Student: The target is a nucleotidyltransferase domain-containing protein, with this sequence: MFQTFCSVISHKLTMKTISRSNIKEQVSFFAQKHKEIIAVYLFGSIATGRNKLDSDIDIAIMVNIKVSGLTRIAWETRLSELTGKDVDLIIFGQSGALLRHQILKYGKLLYEKDFHDRVEQEVRARTEYLDTRCLYQKLAA

The starting minibinder has this sequence: DEDRVRKEFLIYELDRMEIKYSRRWRRAVRRGDPNAESLREKLMIYIALHDAALDGRLPIEEIIKLMKELQ

Structure prediction before any mutation:
């Protein structure tokens, strides 16, 4: 009873000082077991330092093959188990251009397996964003 | 190219809906909420629509129509 109570208090205090290095280690452990994962980004409030105690973790996974939505949900569940927090997971290359731009602009790289493939996908995402922005401006005029 | 902009908005909305219902479903399961199965069913439909949009298996307009019927 007393040890269980102390464990709960210790866990709550640890959650108040969530560090990106703890999340980085947990994400890297997960990503190393999946050949298709070439990079992982942290984004959202935790990446910008504006997180609250129980903030969700926003994670984007960059892959070299297409990943089904069911696989994405399974990975989201596993990462939530590993981190002890709610994880919102997206597949970088399968998301929209605006979201990819926000991830590249405000996110933090947590894991990288392949530097060249990651950079190639980042360049493509930035080009697609610029093209999409031009279309938005044309339609808004 | 207006179709390209509409596809971008569709993918954005599908991302948002999947995050929304995945989060709701996970929380409902943890709480033993009887609505967990209904949330799971909606989540699976959004997943299927997102996969269809990415694969080009359905026209963009058909997916938009189906999303409106879900909401």
């Amino acid at each position: 009873m007393f040890q269980t109570f102390c464990s709960v208090i210790s866990h709550k205090l640890t959650m108040k000082t969530i560090s990106r290095s703890n999340i980085k280690e947990q994400v890297s452990f997960f990503a190393q077991k999946h050949k298709e994962i070439i990079a992982v980004y942290l984004f959202g409030s935790i990446a910008t330092g504006r997180n609250k105690l129980d903030s969700d973790i926003d994670i984007a996974i960059m892959v070299n093959i297409k990943v089904s939505g069911l696989t994405r949900i399974a990975w989201e569940t596993r990462l939530s188990e590993l981190t002890g927090k709610d994880v919102d997971l997206i597949i970088f290359g399968q998301s929209g251009a605006l979201l990819r731009h926000q991830i590249l602009k405000y996110g933090k790289l947590l894991y990288e397996k392949d530097f060249h493939d990651r950079v190639e996908q980042e360049v493509r995402a930035r080009t697609e964003y610029l093209d999409t922005r031009c279309l938005y401006q044309k339609l808004a005029a | 190219d207006e179709d390209r902009v509409r596809k971008e908005f569709l993918i954005y909305e599908l991302d948002r809906m999947e995050i929304k219902y995945s989060r709701r479903w996970r929380r409902a399961v943890r709480r033993g909420d009887p609505n967990a199965e209904s949330l799971r069913e909606k989540l699976m439909i959004y997943i299927a629509l997102h996969d269809a949009a990415l694969d080009g298996r359905l026209p963009i307009e058909e997916i938009i129509k189906l999303m409106k019927e879900l909401q």

What does the site look like?

Tutor: The target offers an acidic patch of D56, E76, D86 and D88, which meets R23, R26, R27 and R30 on the binder's first helix. The start of that helix lies against target L135, Y136 and L139, while the second helix covers target G69, L70 and I73. All structures and outcomes here are computed, and none has been checked by experiment.

Student: The first candidate is R30D/L54F. Binder R30 forms a salt bridge with target D86, and L54 rests against target Q94. Is this bad news for binding?

Tutor: Yes, the prediction is bad news, so the starting design remains our template, the best design so far. D30 loses the bridge, F54 still meets target Q94, and binder D51 loses its hydrogen bond to target G69. An acid facing an acidic patch is a plausible cause, though the two mutations are not separated.

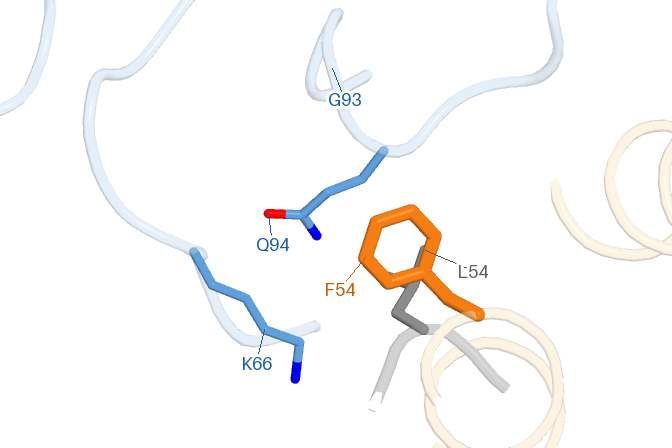
L54F near target K66, G93 and Q94, with the old side chain gray, the new one orange and target residues blue. Each close-up shows one of several predicted models, with close polar atoms joined by dashes; the discussion ignores those that don't recur across predictions.

Student: Binder D1 touches target L135, and D15 touches target S95. Is D1S/D15N likely to harm binding?

Tutor: No, it is predicted to be neutral, and the template stays. S1 only grazes target L135, and N15 only brushes target S95, G96 and L99. Neither negative charge appears essential.

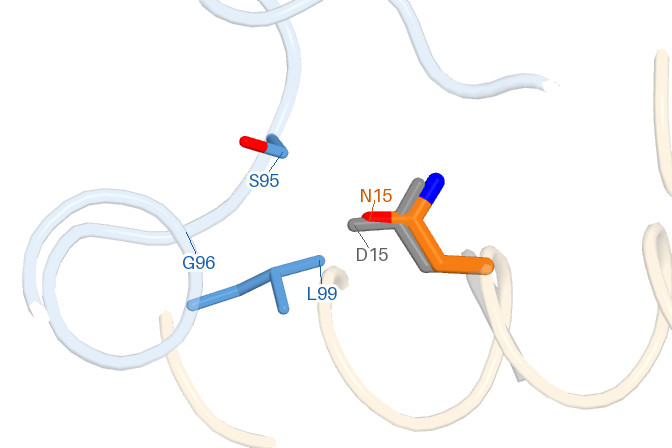
D15N beside target S95, G96 and L99.

Student: Binder S22 hydrogen-bonds to target E76. True or false: S22K would cost some binding.

Tutor: True, predicted binding falls. K22 forms salt bridges with target E76 and D88, but binder D15, E18 and I19 lose their packing against target S95, R72 and D88, respectively. The longer side chain probably disturbs the fit of the helix more than its charge can repay.

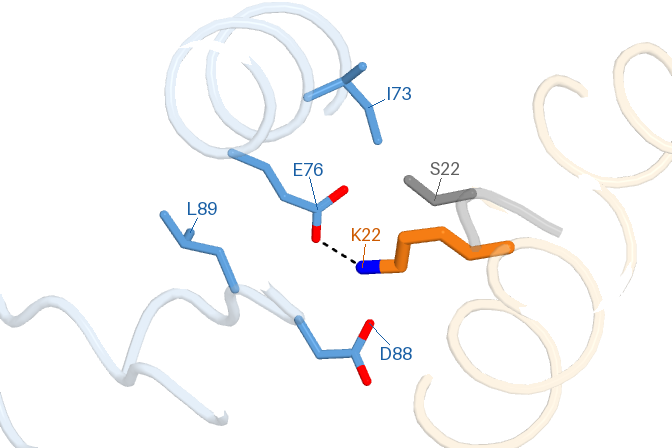
S22K with target I73, E76, D88 and L89.

Student: Binder R23 bridges target D56 and D88, while L54 meets target Q94. Should R23W/L54F bind worse than the template?

Tutor: Yes, it is predicted to be far worse. The binder cannot be placed reliably on the target, so there are no new contacts to describe. A bulky, uncharged tryptophan between two carboxylates is the likely problem, although L54F may contribute.

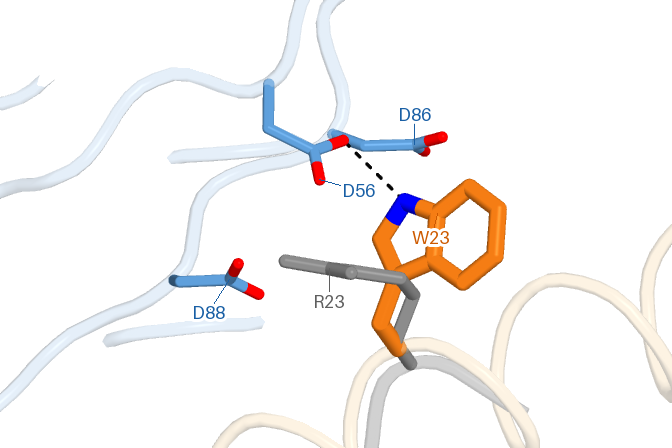
R23W with target D56, D86 and D88.

Student: How does S22K/R23K affect recognition of the target? It replaces the serine bonded to target E76 and the arginine bridging target D56 and D88.

Tutor: Modelled recognition suffers. K23 keeps both bridges and K22 pairs with target E76 and D88, yet binder R26 loses its bridge to target D86, and binder E18 and I19 lose packing. This resembles S22K alone, so the share due to R23K is unclear.

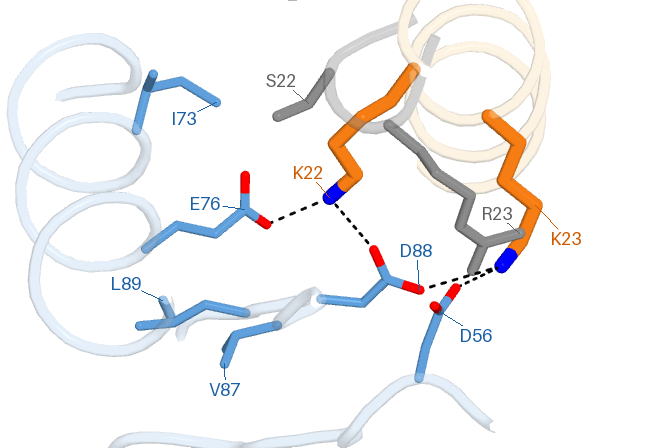
S22K/R23K among target D56, I73, E76 and D88.

Student: Binder E8, early in the first helix, hydrogen-bonds to the backbone of target A97 and touches target T132. Is E8D bad news?

Tutor: No, it is good news for predicted binding, and this becomes the template. D8 keeps both contacts and adds a hydrogen bond to target Y136. Elsewhere, the backbone of binder L54 gains a bond to target K66, while binder R27 loses its bridge to target D86. The shorter side chain seems to position the same charge more usefully.

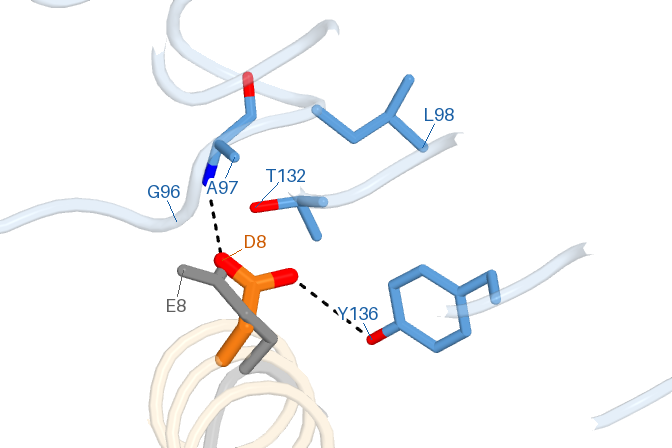
E8D near target A97, T132 and Y136.

Student: Binder V5 nestles against target L135, Y136 and L139, and R23 pairs with target D56 and D88. Is V5A/R23K likely to be harmful?

Tutor: Yes, harm is predicted. A5 no longer reaches target L139, and K23 keeps its bridges but stops packing against target D88. The backbone bond from binder L54 to target K66 also goes. Either smaller side chain could be responsible.

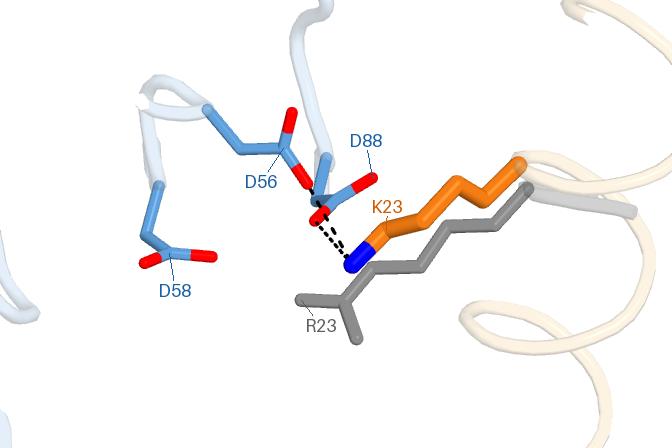
R23K with target D56, D58 and D88.

Student: Binder D15 now touches target S95 and bonds to the backbone of target G96. True or false: D15Q would cost binding.

Tutor: False; predicted binding is retained, and the template is unchanged. Q15 stays against target S95 and hydrogen-bonds to it instead of G96, apparently an even trade.

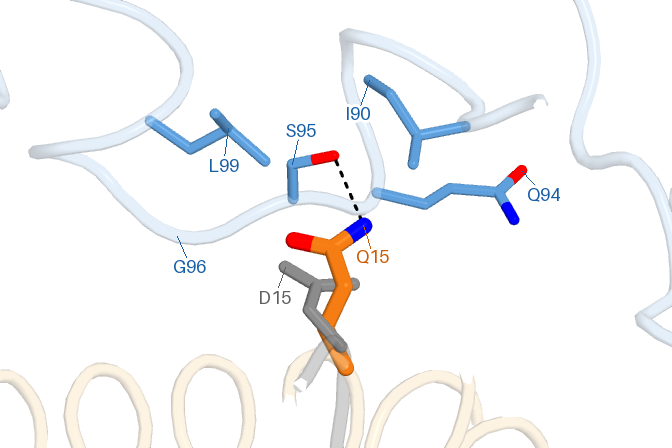
D15Q near target Q94, S95, G96 and L99.

Student: Binder R4 only grazes target L135, and I47, in the second helix, lies on target G69 and I73. Should R4K/I47L bind worse than the template?

Tutor: No, it is expected to bind better, and both mutations join E8D in the template. K4 packs against target L135, while L47 keeps the same partners as isoleucine. Closer contact from lysine's hydrocarbon stem or a better fit of leucine's shape could explain it, but neither can be credited alone.

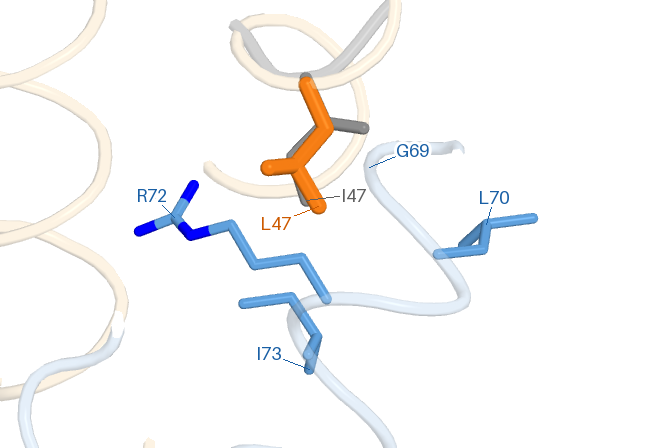
I47L beside target G69, L70, R72 and I73.

Student: What does R23K alone do to recognition? The arginine still bridges target D56 and D88 and lies against the latter.

Tutor: Recognition suffers in the prediction. K23 retains both bridges, with its packing shifted to target D56, so the contacts hardly explain the loss. Arginine's broad guanidinium group may hold two carboxylates in a better geometry than lysine's single amine can.

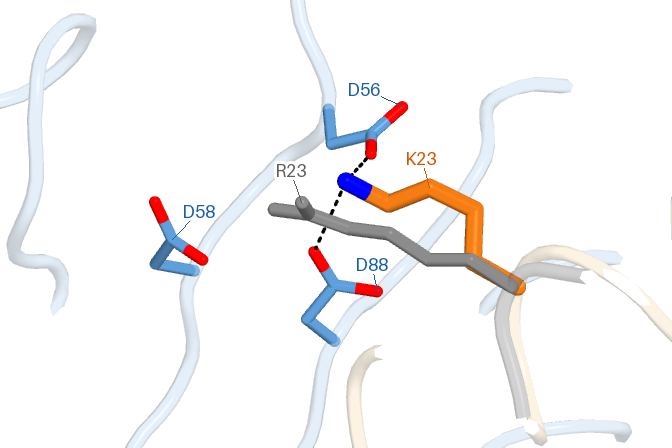
R23K beside target D56, D58 and D88.

Student: Binder S22 bonds to target E76, and L43 rests on target I73. Is S22K/L43Y bad news?

Tutor: Yes, for predicted binding it is. K22 again bridges target E76 and D88, while Y43 only skims target I73 and E76. Some contacts appear elsewhere, but binder D15 loses its hold on target S95 and G96, and binder I19 leaves target I90. That echoes the earlier disturbance around K22, though tyrosine may add to it.

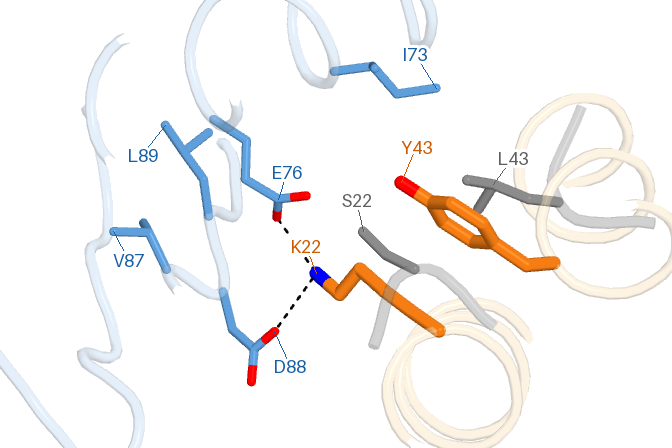
S22K/L43Y with target I73, E76 and D88.

Student: Binder K68, in the third helix, has no lasting contact with the target. Is K68R likely to be harmful?

Tutor: No, it is computed to be neutral and is not carried forward. R68 makes no steady contact either, as one might expect of a conservative swap away from the interface.

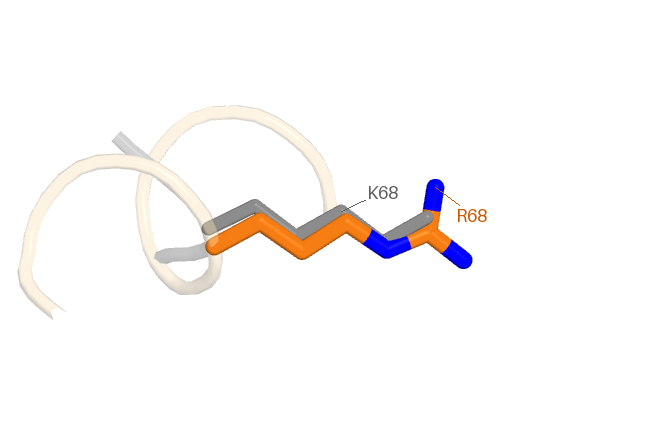
K68R, with no target residue near enough to be drawn.

Student: True or false: L43Y alone, replacing the leucine on target I73, would cost binding.

Tutor: True, some modelled binding is lost. Y43 still touches target I73 and adds a hydrogen bond to target E76. Binder Y12 and D15 gain packing too, but binder R26 exchanges its salt bridge with target D86 for simple contact. The large polar ring may unsettle the neighbouring charge network.

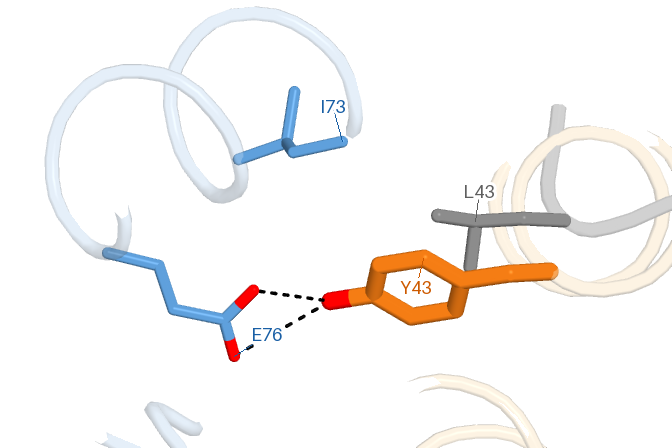
L43Y beside target I73 and E76.

Student: S22K/L47V changes the serine at target E76 and the leucine on target G69 and I73. Should it bind worse than the template?

Tutor: Yes, it is predicted to bind worse. V47 keeps both partners and K22 bridges target E76. Despite some gains elsewhere, binder R26 and R27 lose bridges to target D86 and D56, respectively, and binder I19 leaves target I90. Every candidate with S22K has fared worse, making it the likelier cause.

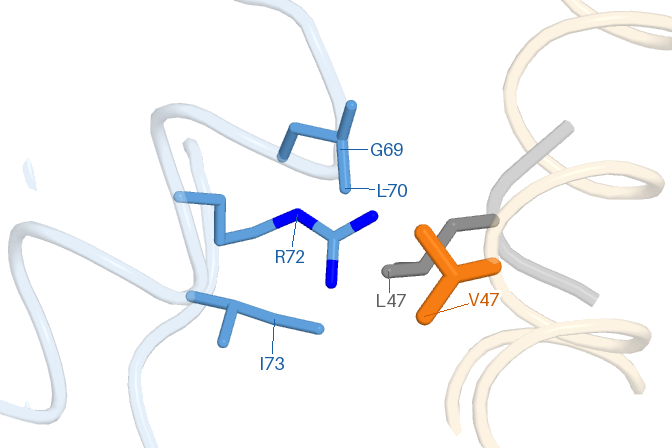
L47V with target G69, L70, R72 and I73.

Student: At the binder's tip, D1 now barely reaches target L135, and E2 touches target L139. How does D1S/E2I affect recognition?

Tutor: Predicted recognition looks essentially the same, so the template stands. S1 grazes target L135 and I2 lies against target L139. A more hydrophobic side chain seems to add little here, perhaps because the tip is exposed.

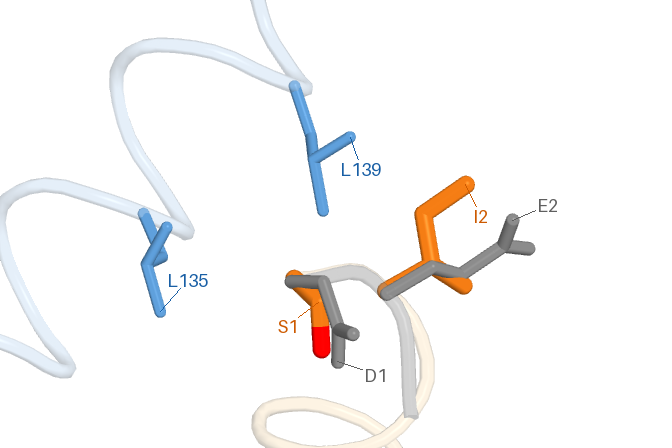
D1S/E2I near target L135 and L139.

Student: Binder R27 bridges target D56, while D51 touches target S68 and bonds to the backbone of target G69. Is R27L/D51E bad news?

Tutor: Yes, the prediction is unfavorable. L27 has no stable contact, and E51 keeps the backbone bond but leaves target S68. Binder D15 also loses its bond to target G96. Removing a positive charge from the acidic patch probably hurts, though the longer acid could matter too.

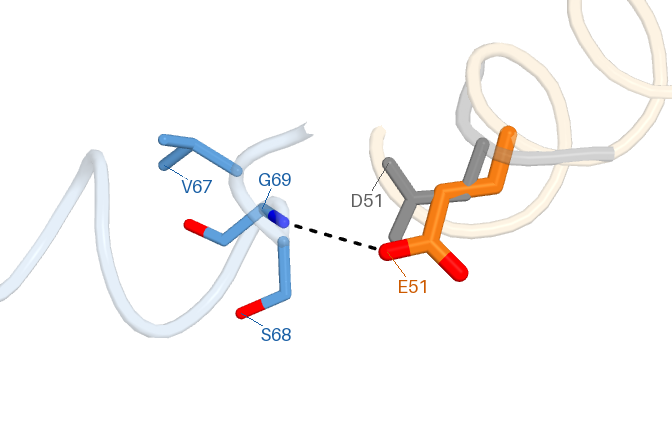
D51E beside target V67, S68 and G69.

Student: Binder D15 still meets target S95 and the backbone of target G96. Is D15Q likely to harm the present template?

Tutor: No, it is again predicted to be neutral and is not adopted. Q15 hydrogen-bonds to both residues. Binder R26 gains a bridge to target D56, while binder I19 loses contact with target I90, so gains and losses may cancel.

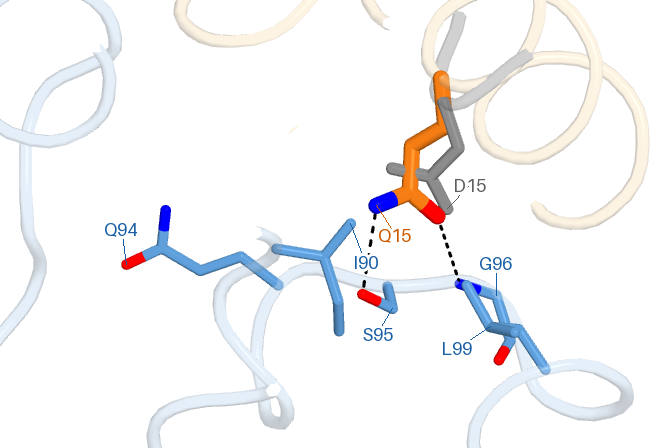
D15Q with target I90, S95, G96 and L99.

Student: Binder D1 skims target L135, and L47 covers target G69 and I73. True or false: D1R/L47T would cost binding.

Tutor: False; computed binding holds, and we keep the template. R1 packs against target L135, T47 keeps both partners, and binder S22 gains a hydrogen bond to target R72. Threonine may be tolerated here, or the added contacts may offset a cost.

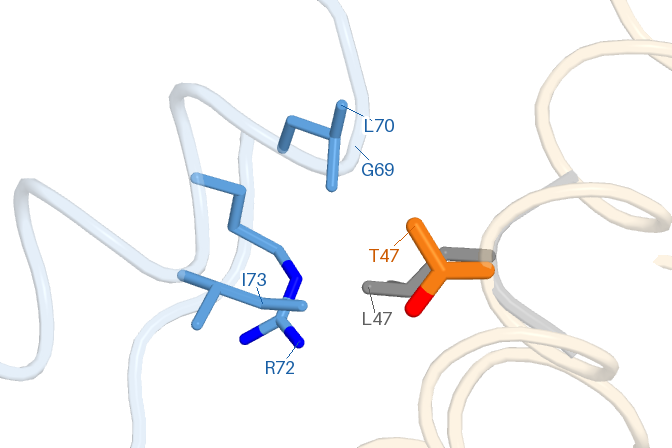
L47T near target G69, L70, R72 and I73.

Student: Binder I45 and A53 are in the second helix, and neither contacts the target steadily. Should I45S/A53L bind worse than the template?

Tutor: No, it is predicted to bind better and becomes the template. Neither S45 nor L53 makes a steady target contact, so the contacts do not explain the gain. The pair might alter how the binder's own helices sit together, but that is conjecture.

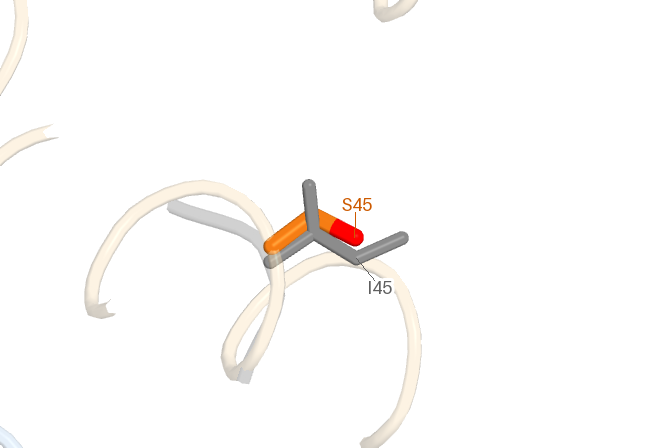
I45S, with no target residue near enough to be drawn.

Student: Which design is best overall?

Tutor: That last one, carrying R4K/E8D/I45S/I47L/A53L. It is predicted to bind far better than the start, with a confidently modelled interface. Its sequence is: DEDKVRKDFLIYELDRMEIKYSRRWRRAVRRGDPNAESLREKLMSYLALHDALLDGRLPIEEIIKLMKELQ

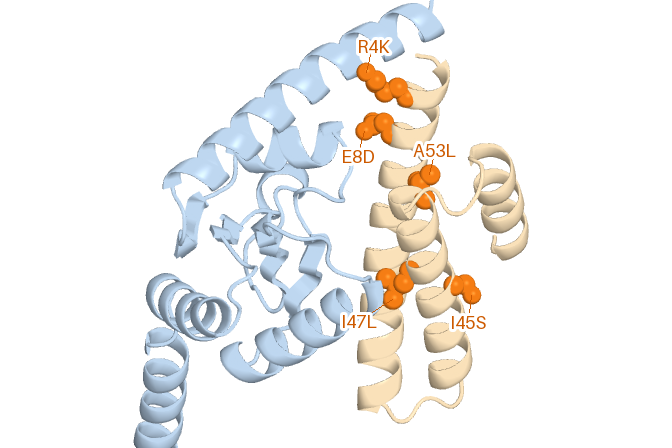
The final complex, with the target pale blue, the binder pale orange and side chains that differ from the start as orange spheres.

Student: What does this target want from a binder?

Tutor: The predictions favor arginines facing the acidic patch, with binder R23, R26, R27 and R30 together engaging target D56, E76, D86 and D88. Beside them they favor a small serine at binder position 22. At position 8 they prefer aspartate to glutamate, reaching both target Y136 and the backbone of target A97.

Nonpolar side chains supply much of the remaining modelled interface: binder V5 on target L135, Y136 and L139, and binder L43, M44 and L47 across target G69, L70 and I73. In the binder, K4 with L47 and S45 with L53 are favored as pairs, while positions 1, 2, 15 and 68 tolerate the changes tried.

The predictions argue against lysine at binder position 22 or 23 and tyrosine at 43. Less certainly, since these come in pairs, they discourage tryptophan at 23, shrinking V5, or removing R27 or R30. A new salt bridge or hydrogen bond has to be weighed against the contacts it displaces.